We start with an antibody Fv, modelled against the PTS EIIA type-2 domain of multiphosphoryl transfer protein 2 from Escherichia coli. Every structure here was a computational prediction, and every outcome was calculated from the modelled interface rather than measured.

Here is the target: PLVTAECITLESDWRSKEEVLKGMTDNLLLAGRCRYPRKLEADLWAREAVFSTGLGFSFAIPHSKSEHIEQSTISVARLQAPVRWGDDEAQFIIMLTLNKHAAGDQHMRIFSRLARRIMHEEFRNALVNAASADAIASLLQHE

And here is the starting design: VH: QVQLVQSGAEVKKPGASVKVSCKAFGYTFTDYSLHWVRQAPGQGLEWVGWISPDGDFSNYAQKFQGRVTMTRDTSISTAYMELSRLRSDDTAVYYCARVGSIRTGNTIWGQGTMVTVSS VL: DIQMTQSPSSVSASVGDRVTIACRASESLSDNLNWYQQRPGKAPQLLIYAASSLQSGVPSRFSGSGSGTDFTLTINSLQPEDFATYYCQQALELPLTFGGGTKLEIK

This is the structural model for those sequences.
Amino acid sequence: PLVTAECITLESDWRSKEEVLKGMTDNLLLAGRCRYPRKLEADLWAREAVFSTGLGFSFAIPHSKSEHIEQSTISVARLQAPVRWGDDEAQFIIMLTLNKHAAGDQHMRIFSRLARRIMHEEFRNALVNAASADAIASLLQHE
Amino acid sequence: QVQLVQSGAEVKKPGASVKVSCKAFGYTFTDYSLHWVRQAPGQGLEWVGWISPDGDFSNYAQKFQGRVTMTRDTSISTAYMELSRLRSDDTAVYYCARVGSIRTGNTIWGQGTMVTVSS
Amino acid sequence: DIQMTQSPSSVSASVGDRVTIACRASESLSDNLNWYQQRPGKAPQLLIYAASSLQSGVPSRFSGSGSGTDFTLTINSLQPEDFATYYCQQALELPLTFGGGTKLEIK
């Protein structure tokens, strides 16, 4: 599955975009979804270099299609305090890492759908106020 | 005011190296990546490479691999591009650029640095 | 690498005309496409990002449309200051790649 509680971090004390991306890719290693987290991190930074991924509303969706993610994953970090994200701040991070060989053109569809859902205040509030990683995973699962 | 100010024009002979600087004003230098893009006289835009905000990650276009190095000095908010083993077809205006975001745009370019390579 | 093909390479038009510039990508970009204006002797300036979003401070006579592989920049009611070269740029992945440019000459 794309979403697993193992890759959802609540109450994170990461204090910068750098710490967020490094920590979230480390979590993918620990979940068995990535063997080389620094190479995955490099792919995420390369994508950020094209255009920063802040969405407003304190949300960001860093994303990459990468050969260094073994199984496509949506990861989440809910931070204790917002961090700088280009022109924006972000406190709720949804990171999309898609396997380059399996994803085809799906990553843009997944990104677009997720970004569209985040524009709805009800959905944002549900994510921000969720009581557990499992609740967040349920909110992000597509039927 | 957000701006990028580059070093002055350079004239070099084939085989030499050039180091172009790009100093940032009006924003937090360590929050943004920087790109270098060049433009030969009368030609289009060609991406040279990029460097991450803290300098830990960079990529260069294949044709420059092995000849270009991008660095940054965060204490003076300045990025550098050094191109070695210059050839006459490296004659171009070299721009630094801070790319913006998917939400707001806001890509900012330096004024450009003319590098002329001639015998 | 994503190749960007831009047409026409040049166009002559009169003040007040409507001008359309096309850009085609070798693979789908969704809406990850930027347009730049470059006046003679100056650095490029961002006009449009995300295919159709107008950069702050850019006159409303500029508009962008398209998605996927085919994109269009339109200038309605051309003004003398619009004399420039226009570039599209894919904003999906590195290396950043640009169209070959369209030089707009005012009659």
């Amino acid at each position: 599955p794309l979403v697993t509680a193992e890759c959802i971090t609540l109450e994170s004390d990461w204090r910068s975009k750098e710490e967020v991306l490094k920590g979230m890719t480390d979590n993918l290693l620990l979940a068995g979804r990535c063997r080389y987290p620094r190479k995955l991190e490099a792919d995420l930074w390369a994508r950020e270099a094209v255009f920063s991924t802040g969405l407003g509303f304190s949300f960001a969706i860093p994303h990459s299609k990468s050969e260094h993610i073994e199984q496509s994953t949506i990861s989440v970090a809910r931070l204790q305090a917002p961090v700088r994200w280009g022109d924006d701040e972000a406190q709720f991070i949804i990171m999309l890492t898609l396997n380059k060989h399996a994803a085809g053109d799906q990553h843009m569809r997944i990104f677009s759908r997720l970004a569209r859902r985040i524009m709805h205040e009800e959905f944002r509030n549900a994510l921000v106020n969720a009581a557990s990683a499992d609740a967040i995973a349920s909110l992000l699962q597509h039927e | 005011q957000v701006q990028l100010v580059q070093s002055g024009a350079e004239v070099k002979k084939p085989g030499a190296s050039v180091k172009v600087s790009c100093k940032a004003f009006g924003y937090t230098f360590t929050d943004y990546s920087l790109h270098w893009v060049r433009q030969a006289p009368g030609q289009g835009l060609e991406w040279v490479g990029w460097i991450s905000p803290d300098g830990d990650f960079s990529n260069y276009a294949q044709k420059f691999q092995g000849r270009v190095t991008m660095t940054r000095d965060t204490s003076i908010s300045t990025a550098y591009m050094e191109l070695s083993r210059l050839r006459s077809d490296d004659t171009a205006v070299y721009y630094c650029a801070r790319v913006g975001s998917i939400r707001t745009g806001n890509t900012i370019w330096g004024q450009g640095t003319m590098v002329t390579v001639s015998s | 690498d994503i190749q960007m093909t831009q047409s026409p390479s040049s166009v002559s038009a009169s003040v007040g005309d409507r001008v359309t510039i096309a850009c085609r990508a070798s693979e789908s970009l969704s809406d990850n496409l930027n347009w730049y204006q470059q006046r003679p002797g100056k650095a490029p300036q961002l006009l449009i990002y995300a295919a159709s979003s107008l950069q702050s401070g850019v006159p409303s006579r500029f508009s962008g449309s398209g998605s996927g592989t085919d994109f269009t920049l339109t200038i309605n009611s051309l003004q003398p200051e619009d004399f420039a070269t226009y570039y599209c740029q894919q904003a999906l992945e590195l290396p950043l790649t640009f169209g070959g440019g369209t030089k707009l000459e005012i009659k």

Numbering runs sequentially along each chain. The Fv sat over a target helix and the loop following it. Heavy-chain Trp50, Pro53 and Phe57 gathered around the target's Trp45, the light chain covered its Val50 and Phe51, and CDR-H3 paired backbone to backbone with its Ser52. To one side, the heavy chain made polar contacts with the target's Arg84, Asp87 and Asp88. A script chose the mutations, and each variant was compared with the best design so far, which I'll call the reference.

The first variant, light-chain S30Y, gave a predicted gain and became the reference. In CDR-L1, the serine had only grazed the target's Met108 and Ser112, whereas the tyrosine rested against Met108. An aromatic ring suits methionine's nonpolar side chain, and the added reach probably helped in this setting, where Met108 was otherwise scarcely covered.

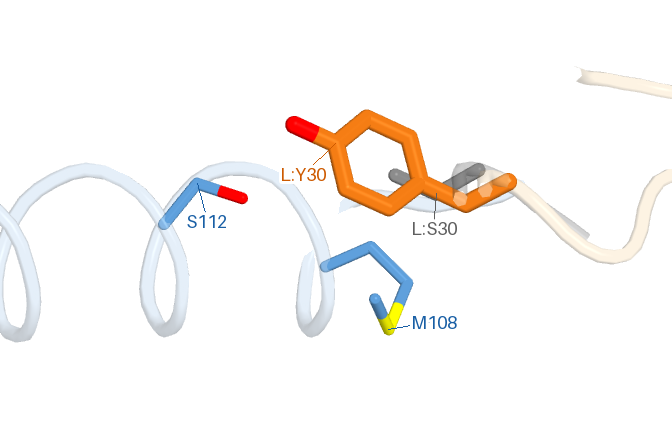
Light-chain S30Y is shown near target Met108 and Ser112, with the old side chain in gray, the new one in orange and target residues in blue. Dashes in these pictures mark polar contacts in a single prediction; only those that persist from model to model count as bonds in the text.

Heavy-chain Y32H, in CDR-H1, left the prediction essentially unchanged and was not kept. Histidine did what tyrosine had done, lying against the target's Gly86 and Asp87 and hydrogen bonding to the latter. Elsewhere, heavy-chain Thr104 and Asn106 lost their hydrogen bonds to that aspartate, while heavy-chain Asp31 and Val99 gained packing, so the shifts may have balanced out.

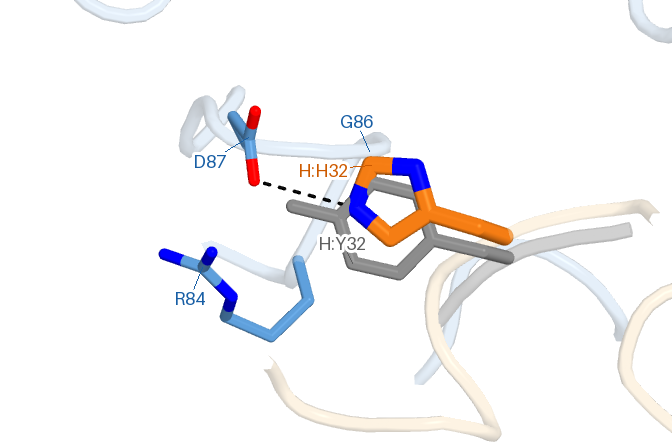
Heavy-chain Y32H appears with target Arg84, Gly86 and Asp87.

Heavy-chain Y32H + light-chain N32F was slightly favored by the calculation, and both mutations entered the reference. The histidine again preserved the tyrosine's contacts. In CDR-L1, the asparagine had hardly reached the target's Met108, but phenylalanine settled against a hydrophobic patch of Phe51, Met108 and Phe111. Since Y32H alone had been neutral, covering that patch was the likely source of the gain.

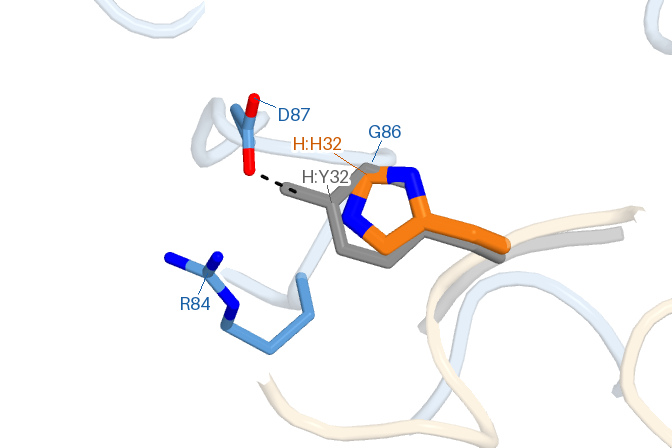
The heavy-chain Y32H mutation of this pair is drawn beside target Arg84, Gly86 and Asp87.

Light-chain Y30S + F32E was expected to be a weaker binder, so the reference stood. Light-chain Tyr30 had been touching the target's Met108 and hydrogen bonding to its Asp105, and serine made only glancing contact. The glutamate formed a salt bridge with target Arg47 and still met Phe51, but gave up Met108 and Phe111. The new charge pair apparently could not make up for removing both rings.

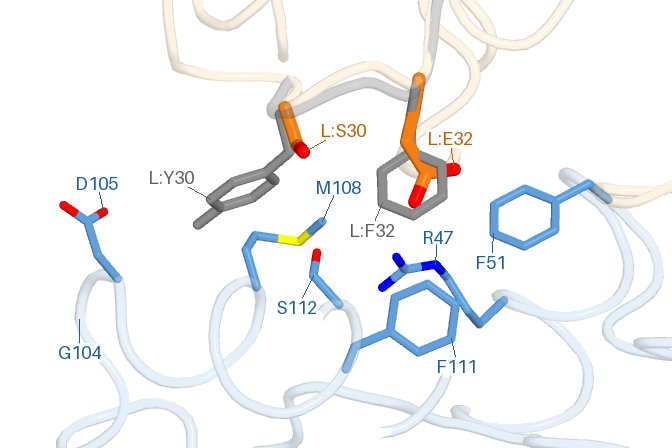
Light-chain Y30S + F32E is shown among target Arg47, Phe51, Asp105, Met108, Phe111 and Ser112.

With light-chain L96I, in CDR-L3, the calculation showed no real preference, and leucine stayed. It had leaned on the target's Val50, while isoleucine, which branches closer to the backbone, found no lasting contact. Heavy-chain Ile102 also lost its backbone hydrogen bond to target Ser52. The contacts don't explain why this cost so little.

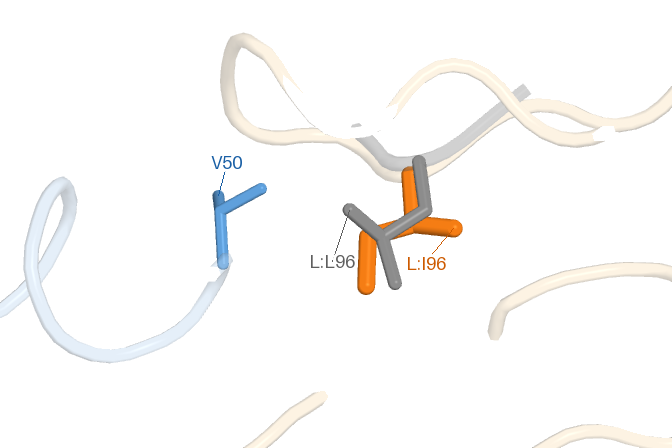
Light-chain L96I is seen next to target Val50.

Heavy-chain D31G + light-chain Y30S produced a predicted loss and was set aside. The CDR-H1 aspartate had formed a salt bridge with the target's Arg84, and glycine offered instead a backbone hydrogen bond to target Gly86. The light-chain serine still touched target Met108, but the bond to Asp105 was gone. Losing the salt bridge was a plausible cause, though this variant did not separate the two mutations.

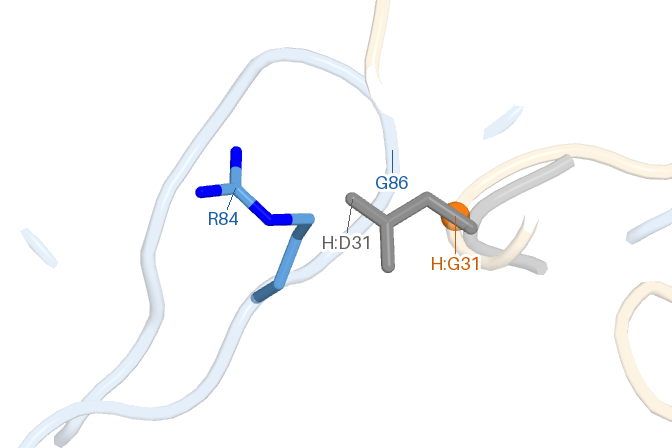
Heavy-chain D31G is drawn with target Arg84 and Gly86.

Heavy-chain V99E brought a slight predicted gain and was carried forward. Near the start of CDR-H3, valine had just brushed the target's Ala49, Val50 and Phe51. Glutamate made firmer contact with Ala49 and Phe51, and heavy-chain Ser33 also closed on that alanine. No salt bridge appeared, so a snugger fit at the end of the helix seemed a likelier explanation than charge pairing.

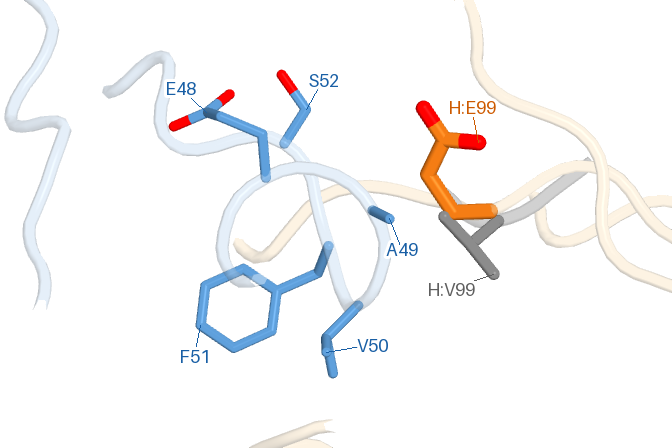
Heavy-chain V99E appears alongside the target stretch from Glu48 to Ser52.

Light-chain F32W + A91M came out about level in the calculation, and neither was adopted. Tryptophan covered the same target patch as phenylalanine. In CDR-L3, where alanine had made little contact, methionine reached the target's Val50 and bonded through its backbone to target Arg47. However, light-chain Leu96 lost touch with that valine and CDR-H3 shed some packing, suggesting that the extra bulk mostly redistributed contacts.

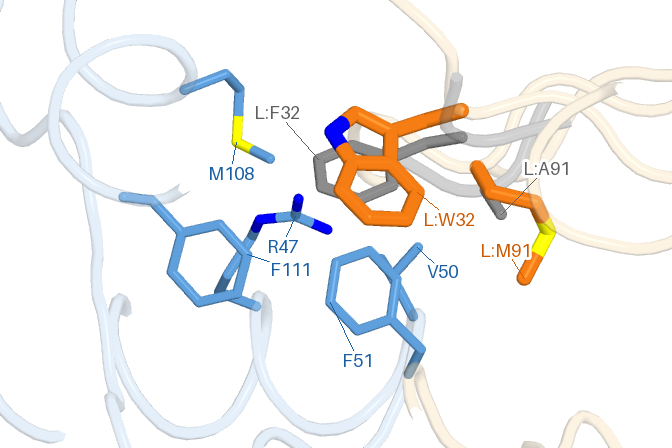
Light-chain F32W + A91M is shown with target Arg47, Val50, Phe51, Met108 and Phe111.

Heavy-chain H32L + light-chain E93W was strongly disfavored by the calculation, leaving the reference as it was. Leucine stayed against the target's Gly86 but could not replace histidine's hydrogen bond to Asp87, and a salt bridge from heavy-chain Arg98 to that same aspartate vanished. In CDR-L3, glutamate had only skimmed target Val50, whereas tryptophan spread across target Arg47, Ser64, Lys65 and His107. Heavy-chain Glu99 also ended up near the like-charged target Glu48. Stripping partners from a carboxylate may have been costly, or the large ring may have disturbed the fit; neither mutation was tried alone.

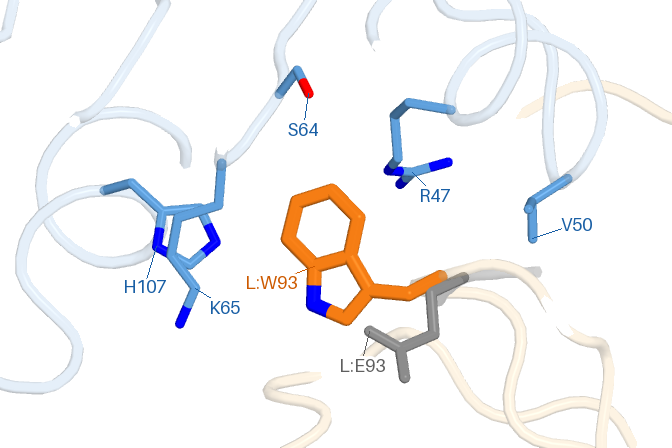
Light-chain E93W is drawn among target Arg47, Val50, Ser64, Lys65 and His107.

For heavy-chain D31G + I102P, the result was a large predicted loss, and the pair was dropped. Glycine again removed the salt bridge to the target's Arg84. In CDR-H3, isoleucine had lain against target Phe51 and Leu55 and shared a backbone hydrogen bond with Ser52; proline kept only the Phe51 contact. Proline lacks an amide hydrogen and constrains the backbone, so it probably suited this pairing poorly, although both mutations could have contributed.

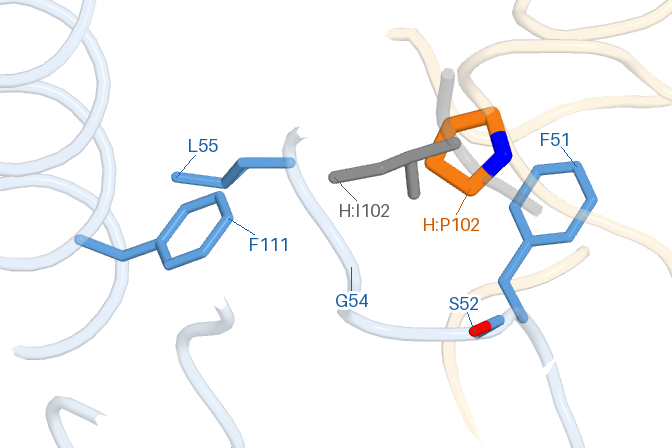
Heavy-chain I102P is seen with target Phe51, Ser52, Gly54, Leu55 and Phe111.

The heavy-chain D56R variant was expected to be a slightly stronger binder, and it became the reference. This CDR-H2 aspartate had had no consistent partner, but the longer, positive arginine formed a salt bridge with Glu41 on the target helix. It also came near the target's Arg38, and that repulsion may have limited the benefit.

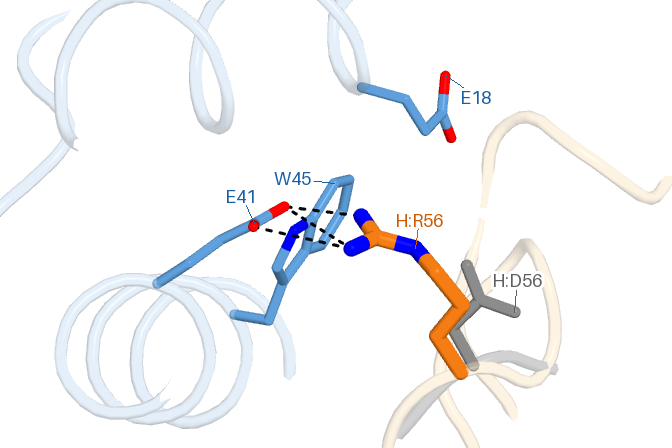
Heavy-chain D56R is shown near target Glu18, Glu41 and Trp45.

Heavy-chain R103L made no appreciable difference to the prediction, so arginine remained. Both side chains lay against the target's Leu55, but leucine gave up the salt bridge to target Asp88. Nonpolar contact may therefore have mattered more than charge at this CDR-H3 position.

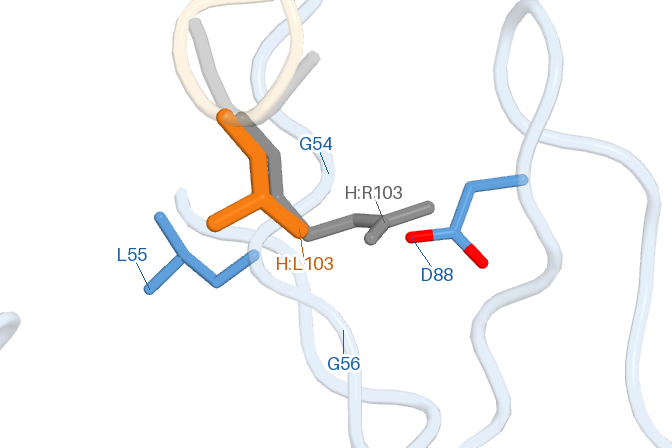
Heavy-chain R103L appears beside target Gly54, Leu55, Gly56 and Asp88.

Light-chain Y30S, on its own, was computed to be roughly neutral, and the reference kept its tyrosine. The ring had rested on the target's Met108 and Ser112, while serine touched the first and hydrogen bonded to the second. Recall that tyrosine had earlier been favored here. Perhaps, with light-chain Phe32 now covering the methionine, it had become dispensable. That also hinted that light-chain F32E and heavy-chain D31G drove the losses when paired with Y30S, though the reference had since changed.

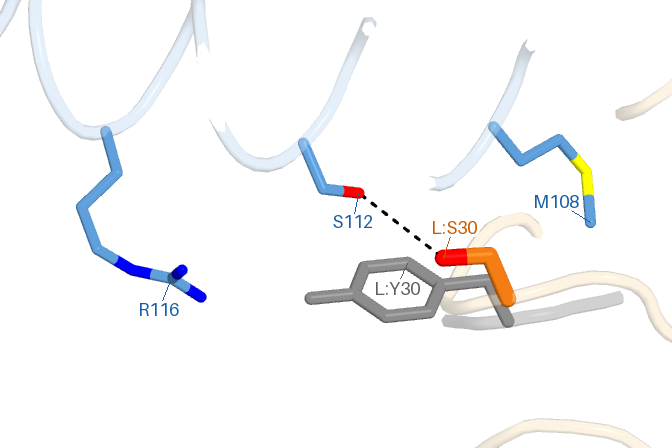
Light-chain Y30S is drawn with target Met108, Ser112 and Arg116.

Heavy-chain E99D was neither favored nor disfavored by the calculation, and glutamate was retained. By now its only steady contact was the target's Ala49, which aspartate reached as well, so the extra length seemed unnecessary.

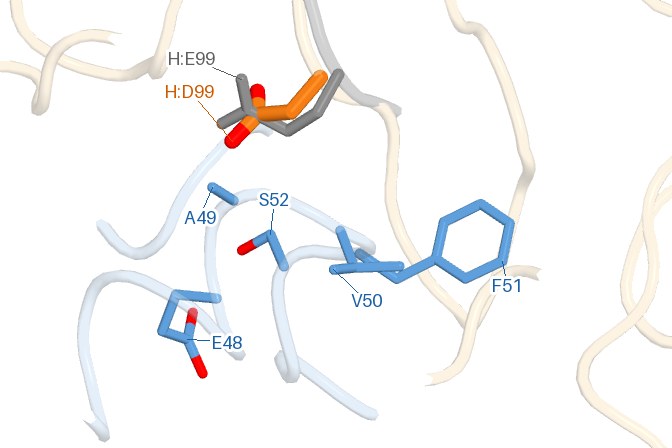
Heavy-chain E99D is shown along target Glu48 through Ser52.

The best design overall thus carried heavy-chain Y32H + D56R + V99E and light-chain S30Y + N32F. Although most of the accepted steps were slight, together they gave a large predicted gain over the start, with a confidently modelled interface.

Here is its sequence: VH: QVQLVQSGAEVKKPGASVKVSCKAFGYTFTDHSLHWVRQAPGQGLEWVGWISPDGRFSNYAQKFQGRVTMTRDTSISTAYMELSRLRSDDTAVYYCAREGSIRTGNTIWGQGTMVTVSS VL: DIQMTQSPSSVSASVGDRVTIACRASESLYDFLNWYQQRPGKAPQLLIYAASSLQSGVPSRFSGSGSGTDFTLTINSLQPEDFATYYCQQALELPLTFGGGTKLEIK

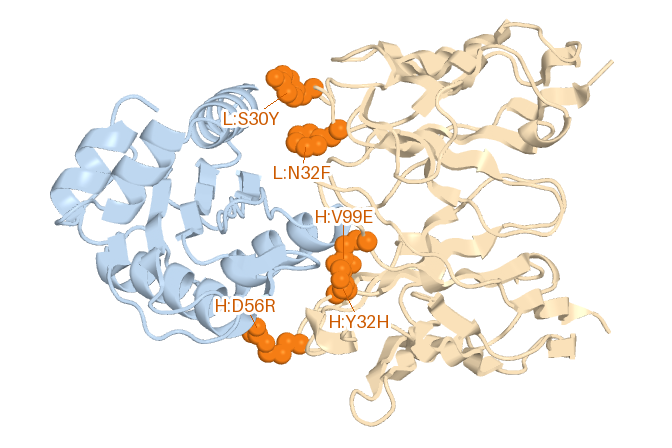
The whole final complex is shown with the target in pale blue, the binder in pale orange and the side chains that differ from the start as orange spheres.

So what did this target want from a binder? The favored models kept a common core, with heavy-chain Trp50, Pro53 and Phe57 around the target's Trp45, and light-chain Leu94 and Leu96 on its Val50, though of these only the last was varied. Beyond that, the predictions favored an aromatic ring at light-chain position 32 over the target's Met108 and Phe111, a positive side chain at heavy-chain 56 for target Glu41, and glutamate or aspartate at heavy-chain 99 against target Ala49. They also appeared to favor an acid at heavy-chain 31 for target Arg84, a hydrogen-bonding ring at heavy-chain 32 for target Asp87, and a hydrophobic residue at heavy-chain 102 reaching target Phe51 and Leu55.

There was predicted latitude at light-chain 96, at heavy-chain 103 and, in the improved design, at light-chain 30. The things to avoid were all seen in paired mutations, so they remain suspects: glycine at heavy-chain 31, leucine at heavy-chain 32, proline at heavy-chain 102, glutamate at light-chain 32 and tryptophan at light-chain 93. Overall, the predictions favored covering the target's hydrophobic patch while keeping polar partners for its Arg84 and Asp87.